Mutating a minibinder against a bacterial translation initiation factor

A valine flanked by glycines sits in a loop of the target, a bacterial translation initiation factor, with several lysines on the helix and strands nearby. An 86-residue helical minibinder is modelled against this surface. The structures are computed, and every verdict on binding rests on a predicted score for the interface, with nothing measured.

Target sequence: MAKSKRTGGLVYSTGRVEPTLEEETAPVPSGNMEAVLRIEKKGRRGKTVTVVEIHGVNPEHAKNLGKKLKNACGVGGTTKGTVVELQGDQRVRARELLVKEGLVIKGG

Starting binder: SYREDLEELIKLLREFGEKDPDFKGQARNLIAFVRAAGKGMSPEELREIFEDFFDFGKDEDNEGFLELRKKILEVLDRYEERKRNQ

Predicted starting complex, target first:
């Protein structure tokens, strides 16, 4: 069993340094959560898609974020692994939701 | 009538959004497009909106979503036929 050295971040710099003790077991994986947003054209008609690449989360968390994104933007979409695709140009609303969920946004 | 078809589309979307909270925002937006069709949007544009929506979900394993797609496409077929014959 890993003793708080796996605090959800990708970097283990917090091993045993100054333990902010209770927080080593804290469930918050927010320090390394990032999203990259971009626009793509997909489908037979070249329709606009917002692609949200999510880093620092597992696929289950990405699926939950994808459900929130689709609902908040009111559009169709899918989550494959840690990548969410949204119908249309949803960069503004997607950014707002992702920031609210604790992600750092890159790209655009 | 083709207006009754548009009302049926709205009913299907509303009922699905009530059963699946993750769909509520999507249902609301699709209903707005159906209402726009009643105000003059072409049947081809309405079908394109629904086809694009369902194409993004074609890899979904949600049986309710797949059933919704089937029902919506059936109603769209009737709507388009009736609109052509107005």
């Amino acid at each position: 069993m890993a003793k708080s050295k796996r605090t959800g971040g990708l970097v283990y710099s917090t091993g045993r340094v100054e333990p902010t003790l209770e927080e080593e077991t804290a469930p918050v994986p927010s320090g390394n959560m990032e999203a990259v947003l971009r626009i793509e054209k997909k489908g037979r008609r070249g329709k606009t898609v917002t692609v949200v690449e999510i880093h620092g989360v597992n696929p289950e968390h990405a699926k939950n974020l994808g459900k929130k994104l689709k609902n908040a933007c009111g559009v169709g979409g899918t989550t494959k692994g840690t990548v969410v695709e949204l119908q249309g140009d949803q960069r503004v609303r997607a950014r707002e939701l992702l920031v609210k969920e604790g992600l750092v946004i890159k790209g655009g | 009538s083709y207006r009754e078809d548009l009302e049926e589309l709205i009913k299907l979307l509303r009922e699905f959004g009530e059963k699946d909270p993750d769909f509520k925002g999507q249902a609301r937006n699709l209903i707005a497009f159906v209402r726009a069709a009643g105000k003059g949007m072409s049947p081809e544009e309405l079908r394109e909106i629904f086809e694009d929506f369902f194409d993004f979900g074609k890899d979904e394993d949600n049986e309710g979503f797949l059933e919704l797609r089937k029902k919506i496409l059936e109603v769209l077929d009737r709507y388009e036929e009736r609109k052509r014959n107005q």

At the outset, the binder's second helix lies against target Lys70, Asn71, Gly74 and Val75. Its third helix runs from target Arg45 and Lys47 across Gly76 and Gly77, and the following loop reaches target Lys70 and Lys80. Each step mutates the reference, meaning the best binder so far, and is compared with it.

Step 1. Gly57→Asn adds a side chain in the loop after the binder's third helix, where the glycine has no lasting contact with the target. The mutation is predicted to destabilize the complex severely, and no reliable binding mode emerges. There is no lost glycine contact to explain this, though the loop may accommodate asparagine poorly in this particular sequence. The starting binder remains the reference.

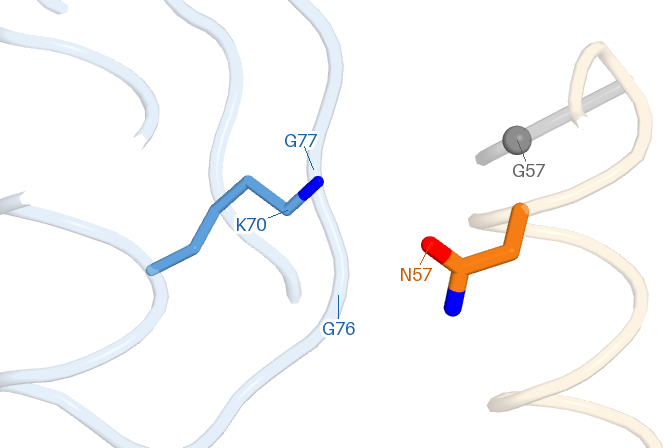
Gly57→Asn near target Lys70, Gly76 and Gly77, with the old side chain in gray, the new one in orange and target residues in blue. The close-ups each come from a single predicted structure, whose polar contacts are dashed; the text counts only contacts that most of the models share.

Step 2. Tyr2→Ser removes an aromatic ring from the binder's first helix, at a position away from the interface. The change is predicted to be tolerated, with essentially no gain or loss. Serine is also out of reach of the target, which probably explains the indifference, although binder Asp52 stops packing against target Lys47. The mutation is not kept.

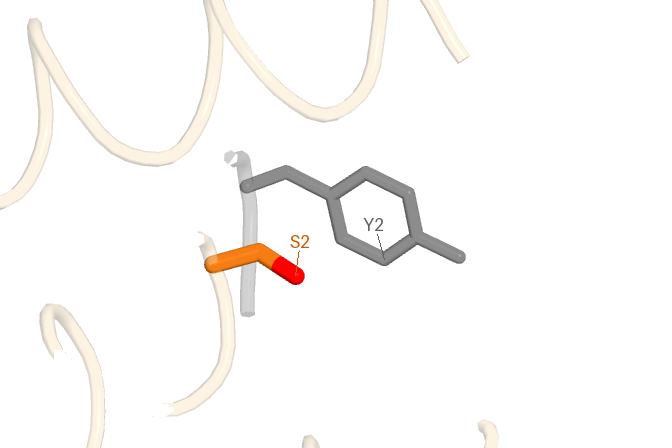
Tyr2→Ser, with no target residue close enough to be drawn.

Step 3. Tyr2→Ser is combined with Phe33→Lys in the second helix and Phe56→Ala in the third. Of the old residues, only Phe56 touches the target, resting on its Val49, Gly76, Gly77 and Gln87. By the score, this variant is far superior, and all three mutations enter the reference. Ser2 and Lys33 make no steady contact, while Ala56 still meets target Gly76 and Gln87. Binder Asp52 gains a backbone hydrogen bond with target Gln87, Asp59 packs against target Lys80, and Glu60 hydrogen-bonds to target Thr78. Removing the ring may let the helix and loop settle closer, but the effects of Ala56 and Lys33 cannot be separated.

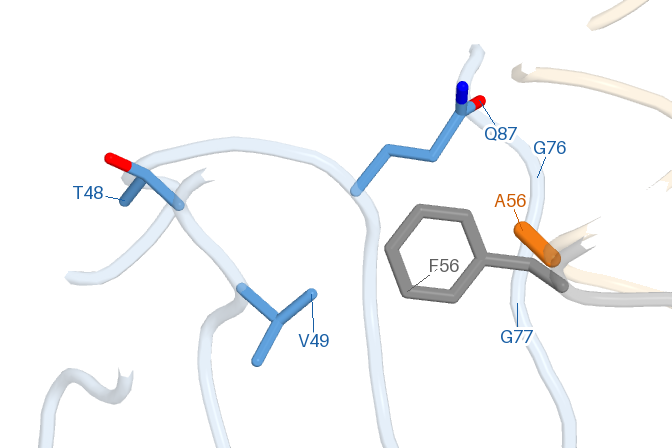
Phe56→Ala beside target Val49, Gly76, Gly77 and Gln87.

Step 4. Gly25→Leu, Glu48→Trp and Ala56→Lys enlarge three interface residues. Gly25, in the second helix, has a backbone hydrogen bond to target Asn71. In the third helix, Glu48 forms salt bridges with target Arg45 and Lys47, and Ala56 lies against target Gly76 and Gln87. The combination is predicted to be highly damaging and is dropped. The binder can no longer be placed with confidence. Crowding and the loss of an acid facing basic residues are both plausible causes.

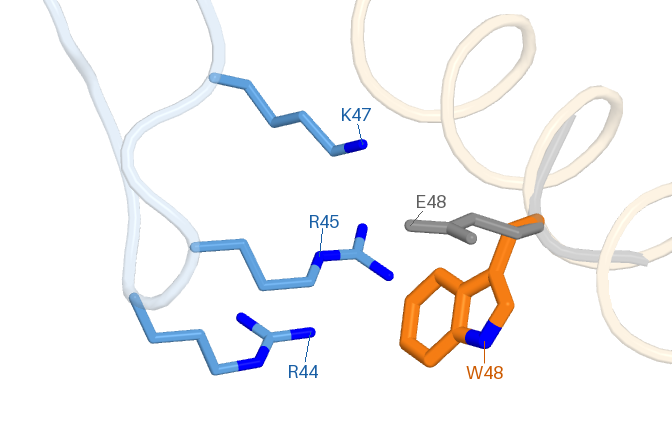
Glu48→Trp near target Arg44, Arg45 and Lys47, with the variant laid onto the earlier design's pose.

Step 5. Gln26→Met replaces a second-helix residue that lies across target Lys70, Gly74 and Val75. The variant is markedly inferior by the score, and the reference stands. Methionine touches the same residues, so the contacts do not account for the result. Since the side chains are similar in length, the polar amide of glutamine may suit this spot beside a lysine and exposed backbone better than a thioether does.

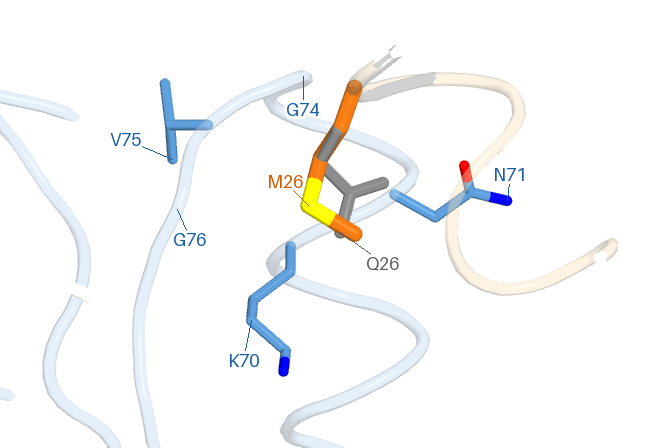
Gln26→Met among target Lys70, Asn71, Gly74, Val75 and Gly76.

Step 6. Lys58→Glu reverses a charge in the binder's loop, at a residue with no persistent target contact. It is predicted to destabilize the complex and is not retained. Glu58 finds no steady partner either, while binder Asp59 loses its packing against target Lys80 and Glu60 loses its hydrogen bond and packing with target Thr78. The effect seems indirect: in this background, another acid beside Asp59 and Glu60 may shift the loop.

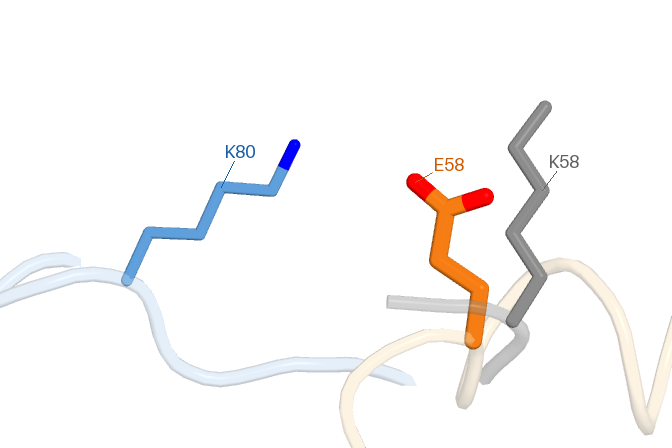
Lys58→Glu near target Lys80.

Step 7. Gly57→Asn is made in the current reference, where the glycine just grazes target Gly77. The mutation is predicted to be severely damaging, and the model yields no dependable complex. The changes from step 3 are evidently not enough to accommodate asparagine, so Gly57 stays.

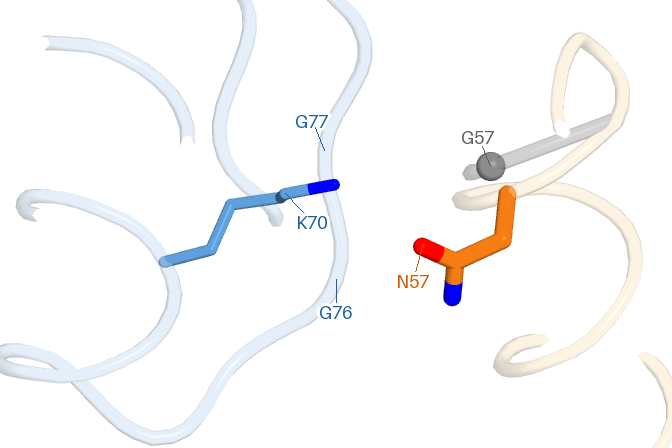
Gly57→Asn beside target Lys70, Gly76 and Gly77.

Step 8. Asp52→Asn removes a charge from the third helix while nearly preserving shape. The aspartate forms salt bridges with target Arg45 and Lys47 and a backbone hydrogen bond with target Gln87. The score puts the variant far below the reference, which is unchanged. Asn52 hydrogen-bonds to target Lys47 and packs against it, but the salt bridges and the link to target Gln87 are gone. The negative charge itself therefore appears to matter here.

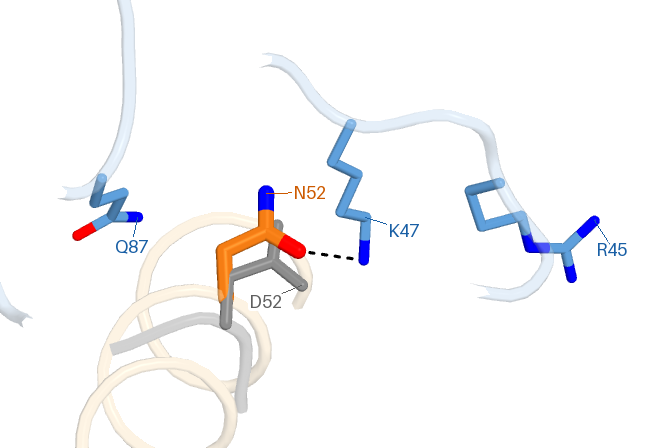
Asp52→Asn facing target Arg45, Lys47 and Gln87.

Step 9. Glu60→Lys alters a loop residue that forms a salt bridge with target Lys70, packs against and hydrogen-bonds to target Thr78, and bonds to the backbone of target Thr79. This reversal is predicted to destabilize the complex greatly and is discarded. No trustworthy arrangement of the chains remains. Lysine would likely repel target Lys70, and it cannot accept hydrogen bonds as a carboxylate does.

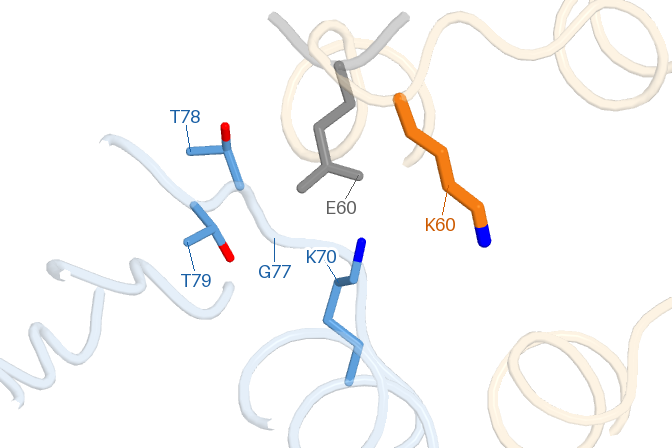
Glu60→Lys near target Lys70, Gly77, Thr78 and Thr79.

Step 10. Gly57→Asn and Lys58→Glu are made together, at loop positions whose only contact is the glycine's light touch on target Gly77. The pair is far inferior by the score, with no convincing placement of the binder. Glu58 alone thus does not make asparagine acceptable, and neither mutation is carried forward.

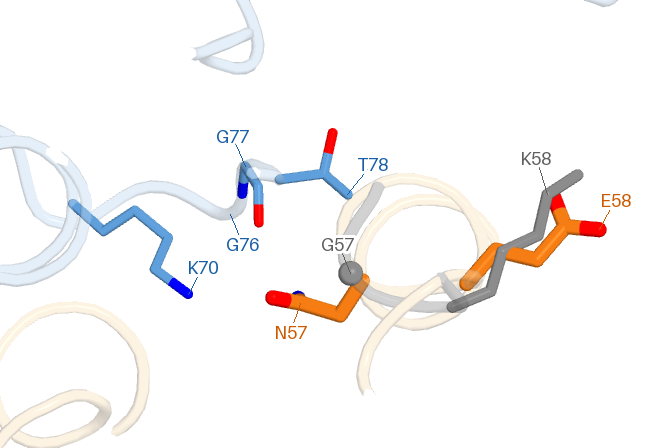
Gly57→Asn and Lys58→Glu near target Lys70, Gly76, Gly77 and Thr78.

Step 11. Gln26→Val puts a short, branched side chain where glutamine spans target Lys70, Gly74 and Val75. The prediction is that this is strongly damaging, so Gln26 stays. Valine keeps target Gly74 and Val75 but no longer reaches target Lys70, and binder Phe53 loses its contact with target Val75. Taken with the methionine result, this suggests that the position needs both reach and polarity.

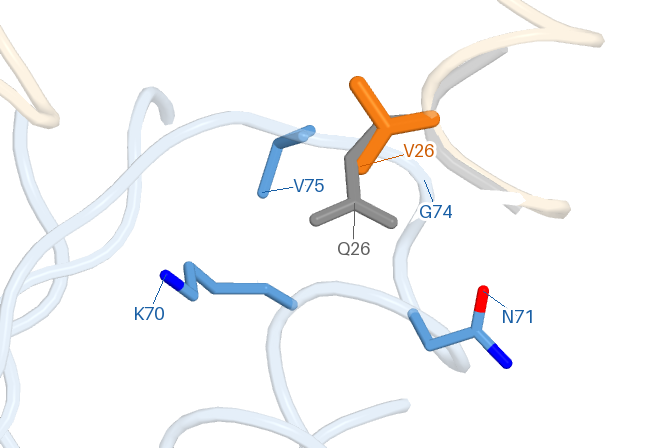
Gln26→Val beside target Lys70, Asn71, Gly74 and Val75.

Step 12. Gly25→Gln, Gln26→Lys and Gly57→Ser change the residues that respectively bond to target Asn71, cover target Lys70, Gly74 and Val75, and brush target Gly77. Together they are predicted to destabilize the complex heavily, and none is kept. The binding mode becomes uncertain. Gln25 could crowd the helix contact and Lys26 could repel target Lys70, but no single mutation can be blamed.

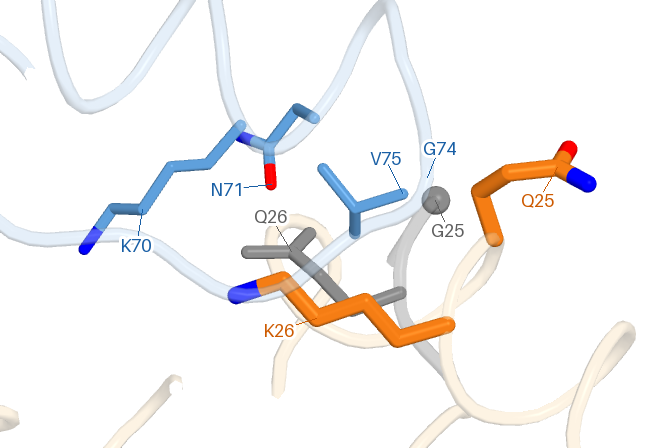
Gly25→Gln and Gln26→Lys near target Lys70, Asn71, Gly74 and Val75.

Step 13. Phe53→Tyr accompanies Lys58→Glu. Phe53, in the third helix, covers target Val75 and Gly76, while Lys58 has no steady partner. The pair is predicted to be advantageous and joins the reference. Tyr53 covers the same residues, and Glu58 stays clear of the target. Binder Lys24 gains a backbone hydrogen bond to target Asn71. Binder Asp22 and Asp59 lose their packing against target Lys67 and Lys80, respectively, and Glu60 loses its hydrogen bond to target Thr78. Because Glu58 alone was unfavorable in step 6, the gain points to tyrosine, at least alongside Glu58. The contacts reveal no clear role for its hydroxyl.

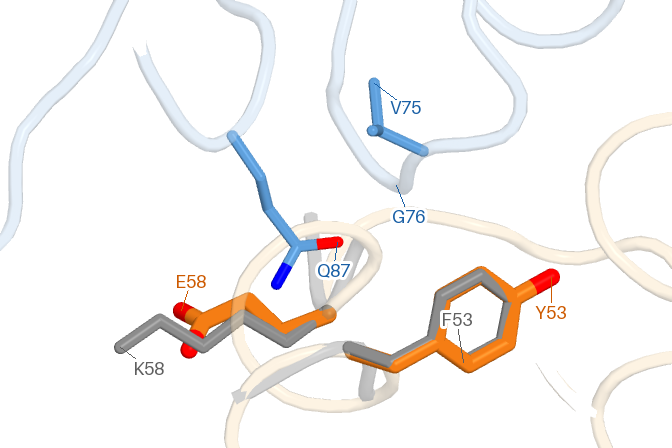
Phe53→Tyr and Lys58→Glu, with target Val75, Gly76 and Gln87.

Step 14. Phe23→Val is paired with Asp52→Leu. Phe23, in the loop before the second helix, only skims target Asn71, whereas Asp52 has a salt bridge with target Lys47 and a backbone hydrogen bond with target Gln87. The variant proves far inferior by the score and is set aside, lacking any well-defined complex. Loss of the acid is a likely cause, given step 8, though removing the Phe23 ring may also disturb the binder's fold.

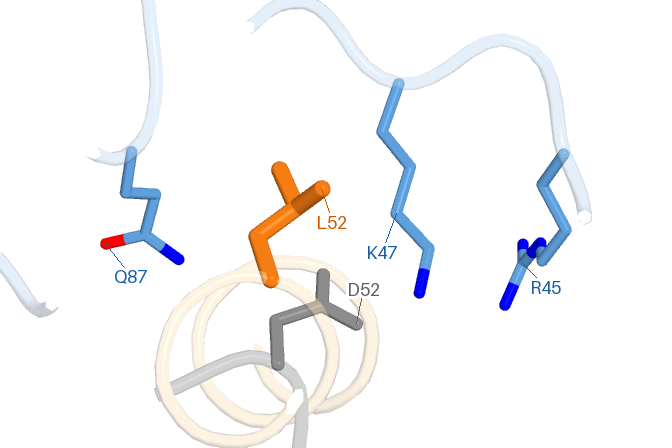
Asp52→Leu facing target Arg45, Lys47 and Gln87.

Step 15. Phe23→Arg, Gln26→Arg and Asp59→Ser make the binder more positive. Phe23 lightly touches target Asn71, Gln26 lies across target Lys70, Gly74 and Val75, and Asp59 grazes target Thr78 and Lys80. The set is predicted to be very damaging, and the reference is retained. The model cannot settle on a bound position. Repulsion from the lysine-rich site is a reasonable inference, although the individual contributions are unknown.

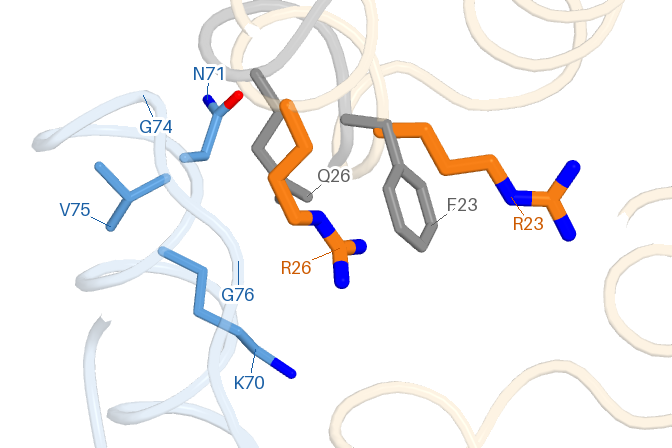
Phe23→Arg and Gln26→Arg near target Lys70, Asn71, Gly74, Val75 and Gly76.

Step 16. Ala56→Lys is made by itself, replacing the methyl group that meets target Gly76 and Gln87. It is predicted to destabilize the complex sharply, so Ala56 stays. No credible binding mode is found. A long, positive side chain probably fits poorly so close to the target's backbone and its Lys47, and this mutation might have been enough to cause the result of step 4.

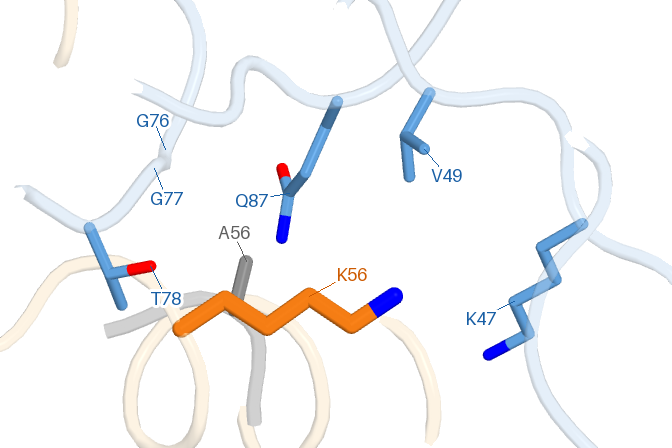
Ala56→Lys among target Lys47, Val49, Gly76, Gly77, Thr78 and Gln87.

Step 17. Gly57→Asn is made in the reference carrying Tyr53 and Glu58, where the glycine still only brushes target Gly77. The variant is superior by the score and becomes the reference. Asn57 hydrogen-bonds to target Lys70 and to the backbone of target Gly77, and it packs against target Gly76. Binder Ala56 gains backbone hydrogen bonding with target Thr78, and Asp59 forms a salt bridge with target Lys63. This sequence differs from that of step 10 only by Tyr53, so the tyrosine appears to let the loop use the new amide, perhaps by subtly repositioning it.

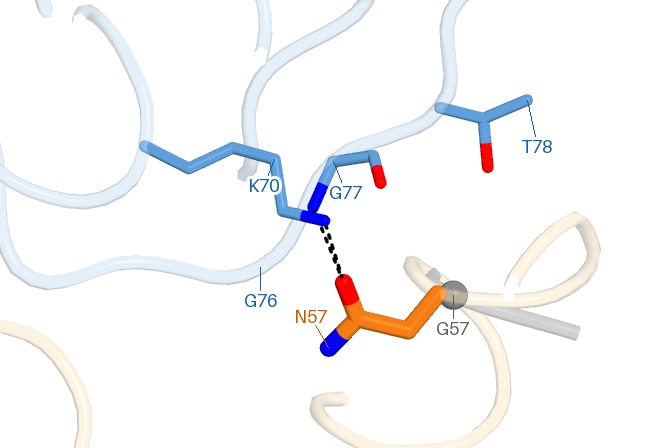
Gly57→Asn beside target Lys70, Gly76, Gly77 and Thr78.

The step 17 design is the best overall, with a confidently modelled interface and a score far superior to that of the start. It carries Tyr2→Ser, Phe33→Lys, Phe53→Tyr, Phe56→Ala, Gly57→Asn and Lys58→Glu.

Final binder: SSREDLEELIKLLREFGEKDPDFKGQARNLIAKVRAAGKGMSPEELREIFEDYFDANEDEDNEGFLELRKKILEVLDRYEERKRNQ

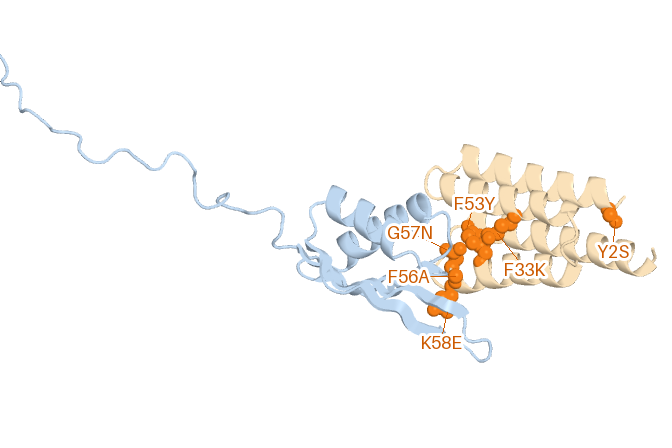
The whole final complex, with the target in pale blue, the binder in pale orange and the side chains that differ from the start as orange spheres.

The predictions favor a binder that fits closely over the target's Gly74 to Gly77 stretch and surrounds it with acids. At the center, they favor glutamine at binder position 26, tyrosine at 53 and a small residue at 56. Binder Asn29 bonds to the backbone of target Gly74, and the backbone around binder Gly25 holds target Asn71. Asparagine at 57 is favored only in the background containing Tyr53 and Glu58.

Around this center, the best-supported acids are binder Asp52, facing target Lys47, and Glu60, facing target Lys70. In the final model, binder Glu48 also pairs with target Arg45 and Lys47, Asp22 with target Lys67, Glu58 with target Lys80, and Asp59 with target Lys63. The predictions argue against neutralizing binder position 52, placing lysine at 56 or 60, or putting methionine or valine at 26. Bulk at 25 also looks risky, though it is tried only in combination. Mutations at 57 and 58 are best judged together with position 53, since their predicted value depends on that context.